User: The target is LALA0S15e01816g1_1 from Saccharomycetaceae, or possibly one domain of it.

Its sequence: MSLFRTLQSRPRIITLFTHDVASKPSTLIMQQLRAGSSDKYEIEVHTKFPTLDQLKYMNGINSAALQAQVPNLSTLLLKDTTYETFNKDLKKCVSLKSWNSSSSLWVDWEKQKLGNDASSIKSALESV

The starting antibody Fv: VH: QVQLVQSGAEVKKPGASVKVSCKASGYTFTKSFIHWVRQAPGQGLEWMGYIEILINDTKYNEKFKGKATMTSDTSASTAYMELSSLRSDDTAVYYCARSLVENPRRLDYWGQGTTVTVSS VL: DIVMTQSPSTLSASVGDRVTITCKASQSVYSFLAWYQQKPGKAPKLLISDASSLQSGVPSRFSGSGSGTEFTLTISSLQPDDFATYFCQQSRGGRSTFGQGTKLEIK

Co-folded model of the target and the binder:
Amino acid sequence: MSLFRTLQSRPRIITLFTHDVASKPSTLIMQQLRAGSSDKYEIEVHTKFPTLDQLKYMNGINSAALQAQVPNLSTLLLKDTTYETFNKDLKKCVSLKSWNSSSSLWVDWEKQKLGNDASSIKSALESV
Amino acid sequence: QVQLVQSGAEVKKPGASVKVSCKASGYTFTKSFIHWVRQAPGQGLEWMGYIEILINDTKYNEKFKGKATMTSDTSASTAYMELSSLRSDDTAVYYCARSLVENPRRLDYWGQGTTVTVSS
Amino acid sequence: DIVMTQSPSTLSASVGDRVTITCKASQSVYSFLAWYQQKPGKAPKLLISDASSLQSGVPSRFSGSGSGTEFTLTISSLQPDDFATYFCQQSRGGRSTFGQGTKLEIK
Repeated sequence: MSLFRTLQSRPRIITLFTHDVASKPSTLIMQQLRAGSSDKYEIEVHTKFPTLDQLKYMNGINSAALQAQVPNLSTLLLKDTTYETFNKDLKKCVSLKSWNSSSSLWVDWEKQKLGNDASSIKSALESV
Repeated sequence: QVQLVQSGAEVKKPGASVKVSCKASGYTFTKSFIHWVRQAPGQGLEWMGYIEILINDTKYNEKFKGKATMTSDTSASTAYMELSSLRSDDTAVYYCARSLVENPRRLDYWGQGTTVTVSS
Repeated sequence: DIVMTQSPSTLSASVGDRVTITCKASQSVYSFLAWYQQKPGKAPKLLISDASSLQSGVPSRFSGSGSGTEFTLTISSLQPDDFATYFCQQSRGGRSTFGQGTKLEIK
């Protein structure tokens, strides 16, 4: 059973993927997440690179925003699930140029929305 | 080693205010939450709220809105909780506890507690 | 507000016994449930987070299970050091509620 098929009885999770929880891109997104209707979703902070399955799913949601966050996205989508970048610490991915340090990535798995800045999460939360 | 050290016991009269401090060490204070939990004599634990340090976001148990004010001083690695208009039923031990932003539900380190006694 | 109800309120047991403490939530808290141990005059100590994840340094005789509205803490072979009060805590939506506590008395 995939994550997408079983979530009906599970919490609505919005995940923040960040190389540094204290970075300005992360704190600006987190402020929006905390200020919104936070009782309507759970916030998850993830400091490791997405799995290949997560990356493929996110690419189907908004490939442009994902590409901006993950510069070598098209190459990674062709790799095996065991490729070293998947689940790697995002701080390391920044130094390897696999993760953009000037932004962070938020994903609303249930609503199938994602973005990489505070204005996009603010807009997404207002449209629900 | 992670440590939370709270200010000492306080004896107050009804109507006064008290400000309890919680000094953190051994970790990056700004990447954390500080929760406040009270325990009245012979009673269980009661969550009062938290402050997320870096973004200065507070969330209060509705019971304590208007009663408790949670703040922090990042330069001193210290969180504070002020209780106003004290009543005798505010007599309790007040704990601070931390969680990390990566695991916000996990209160893994606690201060030693601060006894606040309110008596006429 | 989500109400957490622990049972029993007081439990007497002997060294070596298997002990189970139950926590029930008034609505689903998913797996967002933690267990704490508190000894007299001391701060609470985290035992288990996320319903079943044992905290580092906690003896393996402690285990947690459950999801949704019903959770259990189990001590597989009770030791003298386990005399304490135990609290569950839910944290759904960033708001926490503790159960009223279970006092474990060693015979």

Where is the site?

Advisor: It spans target helix residues T27, M30, Q31 and R34, strand residues such as E42 and V45, and loops bearing R10, P11, V21, A22 and T47. VH faces the helix and the V21 loop, while VL meets R10, P11 and E42. Numbering is sequential along each chain. All structures and outcomes here are inferred from computational predictions, not measured.

User: What does the first step, VH I55M + R105Y, do?

Advisor: Predicted affinity decreases sharply. In the parent, meaning the best design so far, VH I55 in CDR-H2 lies against target T27, M30, Q31 and R34, and VH R105 in CDR-H3 forms a salt bridge with target E42. The variant cannot be placed reliably, so losing either the branched shape or the charge could be responsible.

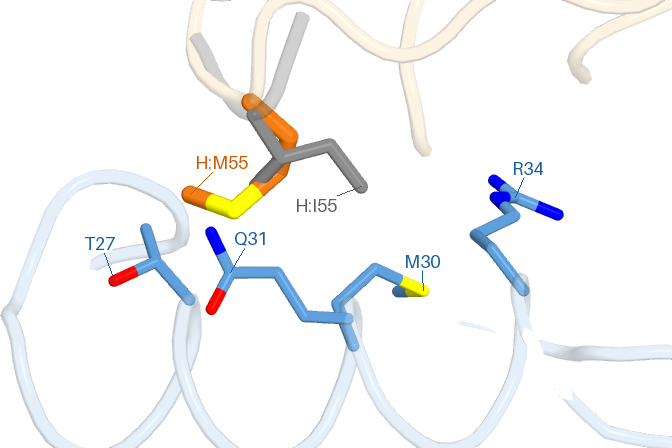
VH I55M is overlaid on the parent's pose by target T27, M30, Q31 and R34, with the old side chain gray, the new orange and the target blue. The close-ups each come from a single predicted structure, whose polar contacts are dashed; the discussion ignores those that don't recur across predictions.

User: And VH K31G + VL G93K?

Advisor: The prediction is about level, so the parent stays. Glycine in CDR-H1 gives up a salt bridge to target D20 and packing against V21 and A22, but also removes a positive charge near target K91. The CDR-L3 lysine keeps the backbone hydrogen bond to target E42 and adds one to D39's backbone. Gains and losses may cancel.

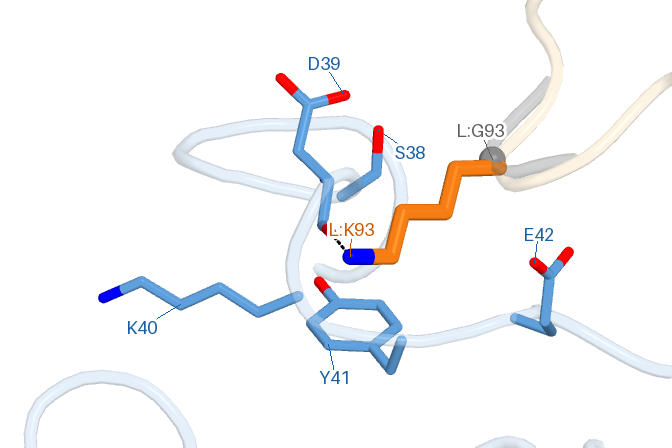
VL G93K appears beside target S38 through E42.

User: What about VL R92H + G93N?

Advisor: This is a far poorer predicted binder. In the parent's CDR-L3, R92 only grazes target E42, while G93 hydrogen-bonds to it through the backbone. No dependable pose emerges to show which replacement does the damage.

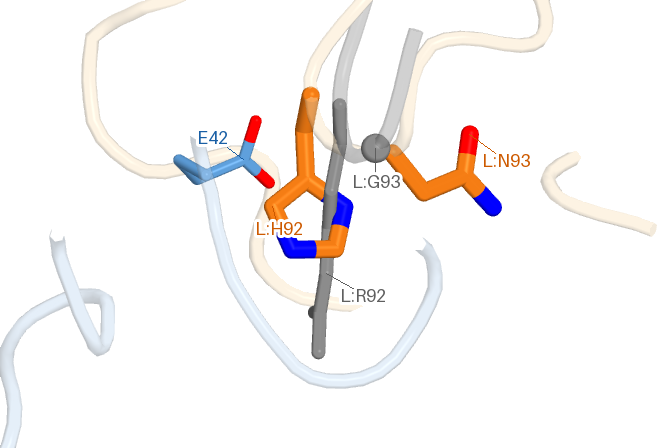
VL R92H + G93N is superimposed on the parent's pose near target E42.

User: How does VH L54N + VL R92Y fare?

Advisor: It comes out far behind in the prediction. VH L54 in CDR-H2 rests on target A22 and T27, a patch that may suit leucine better than polar asparagine. But the variant's placement is uncertain, and VL again loses the charge of R92, so either could matter.

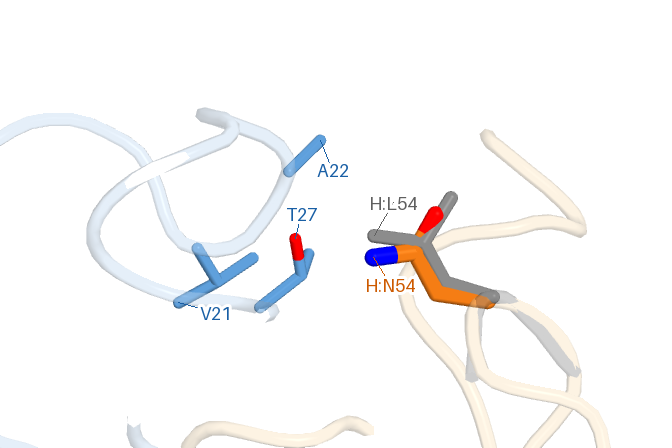
VH L54N is laid over the parent's pose by target V21, A22 and T27.

User: What happens with VH E52R + V101P?

Advisor: The pair is expected to reduce affinity greatly. VH E52 in CDR-H2 forms a salt bridge with target R34, which arginine would probably repel. Proline could also distort CDR-H3, where valine touches target V21. Without a trustworthy pose, both remain inferences.

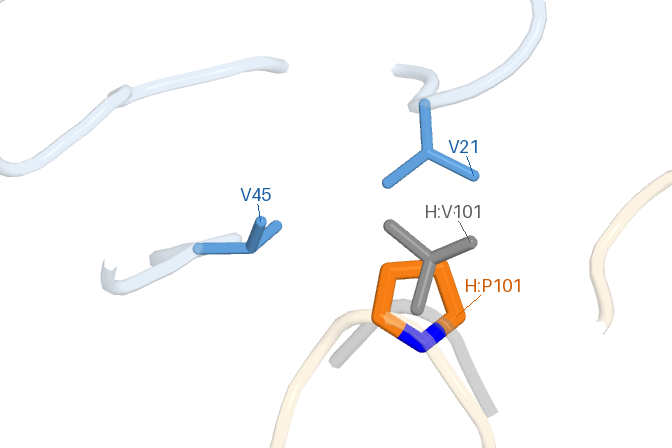
VH V101P is set on the parent's pose near target V21 and V45.

User: And VH V101I + L107W?

Advisor: Predicted affinity increases, and both CDR-H3 replacements enter the parent. Isoleucine, one carbon larger, reaches target V45 as well as V21, plausibly filling a hydrophobic patch. Neither residue at VH 107 makes steady contact, though tryptophan could act indirectly. The gain comes despite lost contacts, including the salt bridge from VH R105 to target E42.

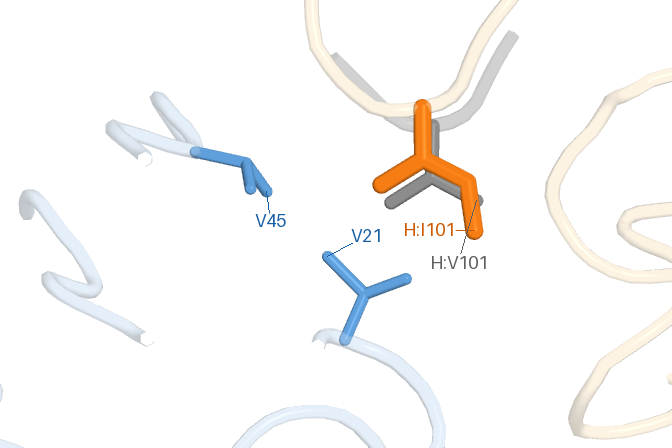
VH V101I is shown with target V21 and V45.

User: What does VH E102H do alone?

Advisor: It is far inferior by the score. This CDR-H3 glutamate only brushes target V45 and T47, and the histidine variant has no reliable placement. The contacts do not explain so large a drop.

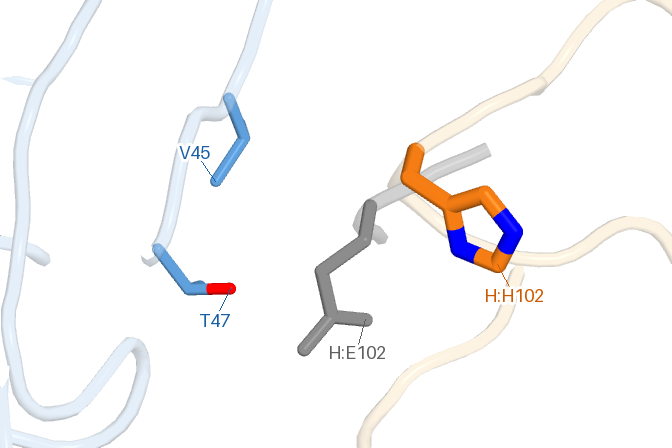
VH E102H appears with target V45 and T47.

User: How about VH K31N + VL F32Y?

Advisor: This is a better predicted binder and becomes the parent. VH N31 still touches target V21, losing the D20 salt bridge but also the like-charge approach to K91. In CDR-L1, tyrosine stays against target E42 and leaves P11. Relieved repulsion or the added hydroxyl may help; the step cannot separate them.

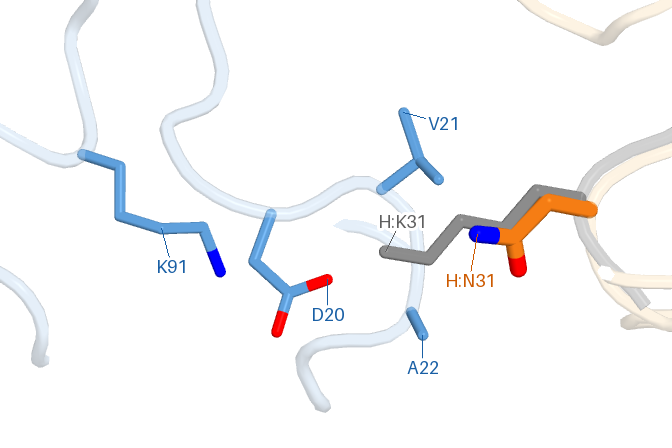
VH K31N is drawn among target D20, V21, A22 and K91.

User: What follows from VH I101V + VL Y32W?

Advisor: Predicted affinity decreases steeply. VH V101 keeps target V45 but loses V21, while VL W32 touches target P11 as well as E42. Thinner hydrophobic coverage may contribute, but the bulkier ring cannot be excluded.

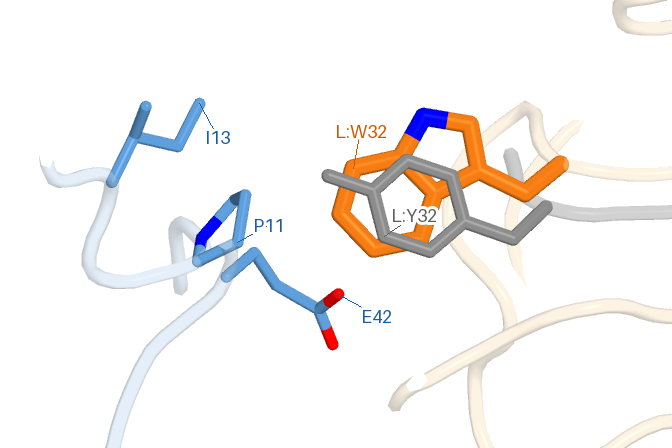
VL Y32W is shown by target P11, I13 and E42.

User: And VL R92K + G93I?

Advisor: Predicted affinity hardly moves, and neither is kept. Lysine preserves the charge and the glancing contact with target E42. Isoleucine adds packing against target D39 and E42, and the backbone hydrogen bond persists, as it needs no particular side chain.

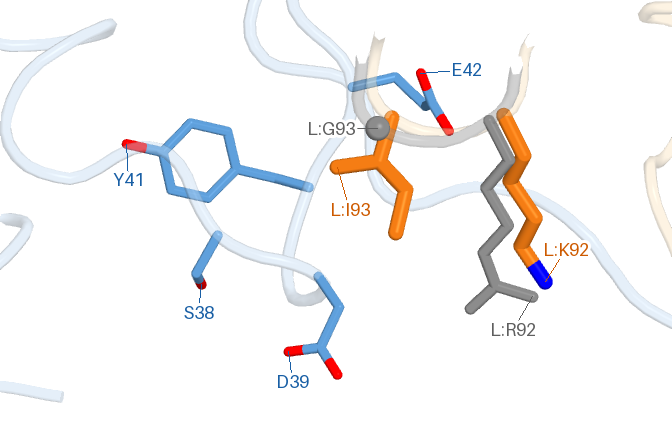
VL R92K + G93I appears with target S38, D39, Y41 and E42.

User: What about VH K59Q + E102F?

Advisor: It falls far behind in the prediction. VH K59 in CDR-H2 hydrogen-bonds to target S38, and glutamine does not. The pose also changes: VH E102 rests on target T47 in the parent, whereas phenylalanine meets target D53, Q54, Y57 and W109. The aromatic ring may favor a different surface.

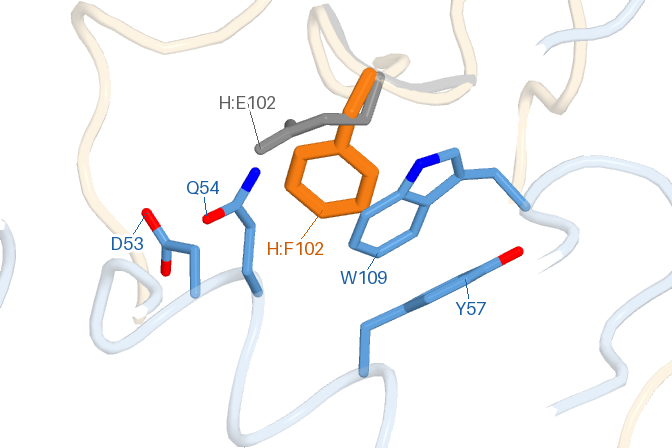
VH E102F is shown by target D53, Q54, Y57 and W109, with the parent overlaid on the new pose.

User: How does VH N31V + VL Y32F compare?

Advisor: It is roughly tied by the score, leaving the parent unchanged. Valine maintains contact with target V21, and phenylalanine regains P11 alongside E42. The hydroxyl thus looks dispensable, hinting that removing VH K31 matters more in the earlier pair.

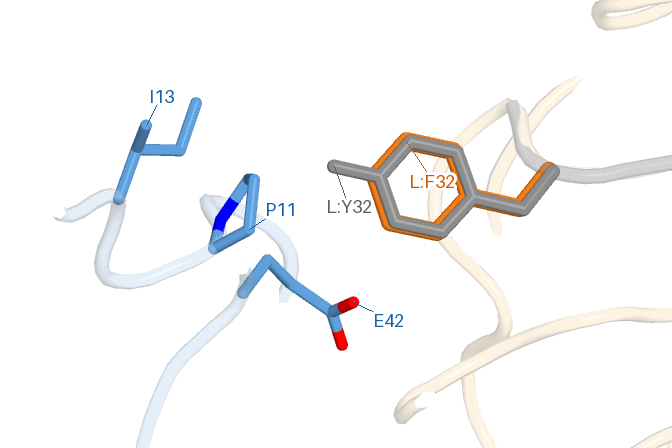
VL Y32F is drawn beside target P11, I13 and E42.

User: And VH E102V + VL G94H?

Advisor: This is a poorer predicted binder. Valine only skims target T47, where glutamate packs, and the CDR-L3 histidine grazes target S38 rather than E42. VH K59 loses its hydrogen bond to target S38, although VH R105 regains its salt bridge. Either replacement could carry the cost.

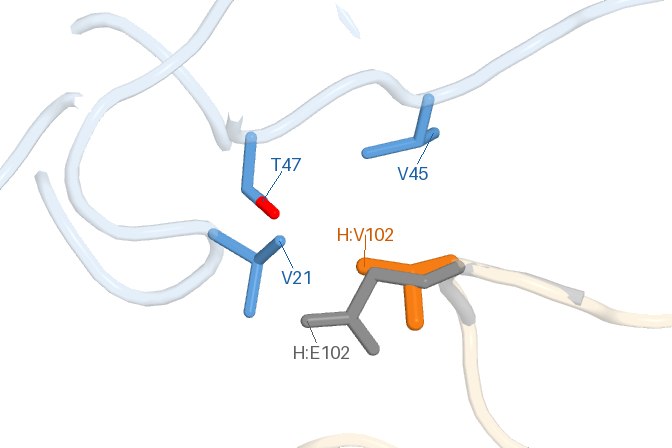
VH E102V appears near target V21, V45 and T47.

User: What does VH I101V + VL G93L give?

Advisor: Expected affinity is about the same, so the parent stands. Valine again loses target V21, and VH K59 releases target S38. Leucine lies against target D39, Y41 and E42 with the backbone hydrogen bond intact, which may compensate.

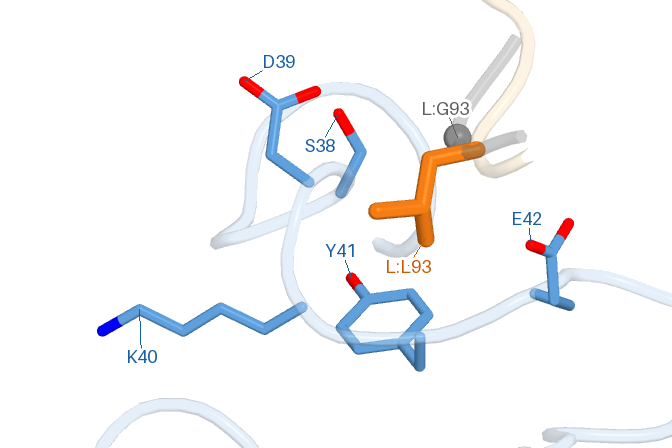
VL G93L is shown along target S38 through E42.

User: And VH I101V by itself?

Advisor: Predicted affinity decreases. Valine scarcely reaches target V21 and V45, and VH E102 shifts from target T47 to V21. This isolates isoleucine's advantage and suggests that VL G93L offsets a loss in the previous step.

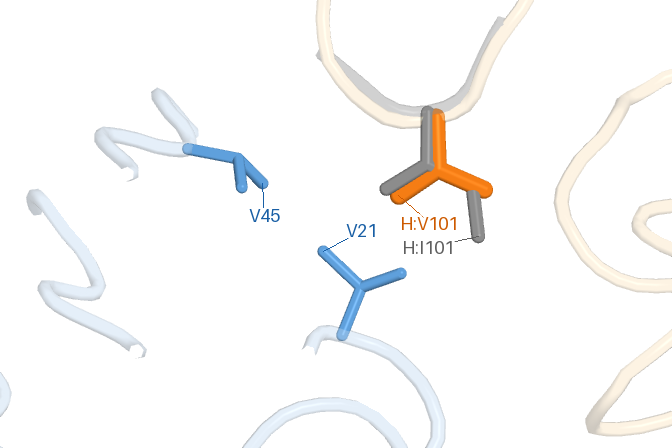
VH I101V is drawn with target V21 and V45.

User: What about VH D57F?

Advisor: It comes out ahead in the prediction and is carried forward. Both residues at this CDR-H2 position lie against target R34, but aspartate forms no salt bridge there. An aromatic face may cover arginine better, perhaps through a cation–π interaction, while VH E52 supplies the countercharge.

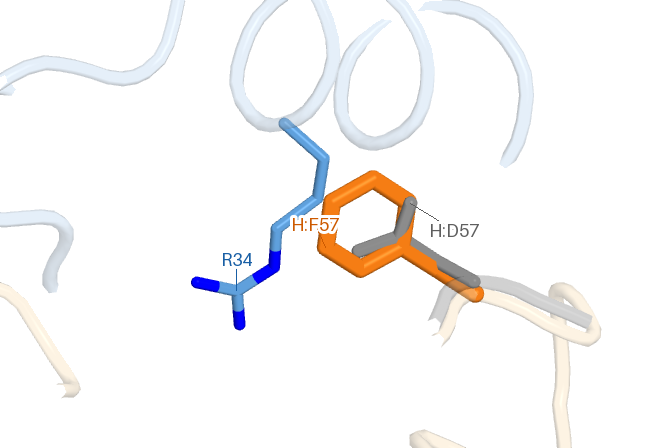
VH D57F appears beside target R34.

User: What does VL Y32W do alone?

Advisor: Predicted affinity is essentially unchanged, so tyrosine stays. Tryptophan keeps target E42 and adds P11, and VH R105 recovers its salt bridge, without evident benefit. The larger ring is tolerated in this parent, so the steep drop alongside VH I101V may reflect the valine or the combination.

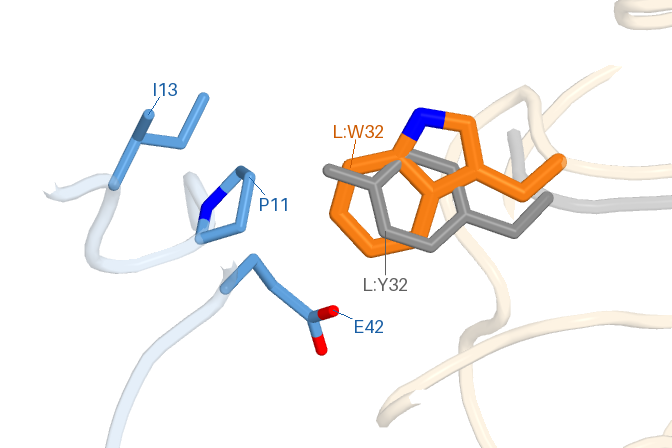
VL Y32W is shown near target P11, I13 and E42.

User: Which design ranks highest overall?

Advisor: The one carrying VH K31N + D57F + V101I + L107W and VL F32Y, a far better predicted binder than the start, with a confidently modelled interface.

Its sequence: VH: QVQLVQSGAEVKKPGASVKVSCKASGYTFTNSFIHWVRQAPGQGLEWMGYIEILINFTKYNEKFKGKATMTSDTSASTAYMELSSLRSDDTAVYYCARSLIENPRRWDYWGQGTTVTVSS VL: DIVMTQSPSTLSASVGDRVTITCKASQSVYSYLAWYQQKPGKAPKLLISDASSLQSGVPSRFSGSGSGTEFTLTISSLQPDDFATYFCQQSRGGRSTFGQGTKLEIK

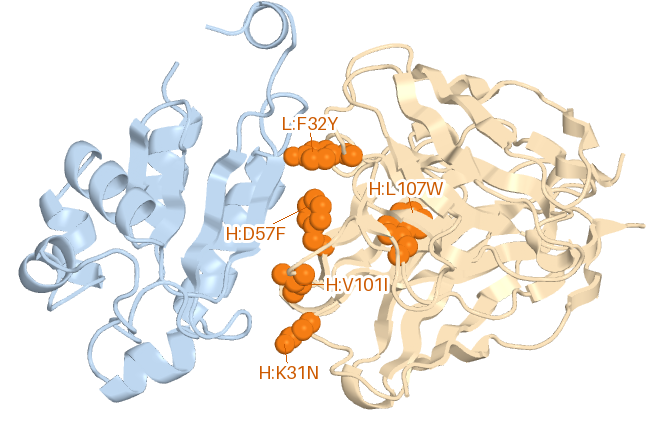
The whole complex shows the target pale blue, the binder pale orange and side chains differing from the start as orange spheres.

User: What does this target want from a binder?

Advisor: At the target helix, the predictions favor aliphatic VH L54 and I55, with acidic VH E52 and aromatic VH F33 and F57 around target R34; of these, only F57 is tested alone. Target V21 and V45 prefer isoleucine to valine at VH 101. Glutamate is favored at VH 102, where it hydrogen-bonds to target T47 in the final model, and a modest neutral residue suits VH 31. VL supplies Y30 against target R10 and P11, plus an aromatic ring at 32 and the backbone at 93 against target E42.

The predictions argue against histidine at VH 102 and, less certainly because they come in pairs, against phenylalanine or valine there, reversing the charge of VH E52, disturbing VH L54 or I55, and removing the positive charge at VL 92. Extra contacts alone do not reliably increase predicted affinity.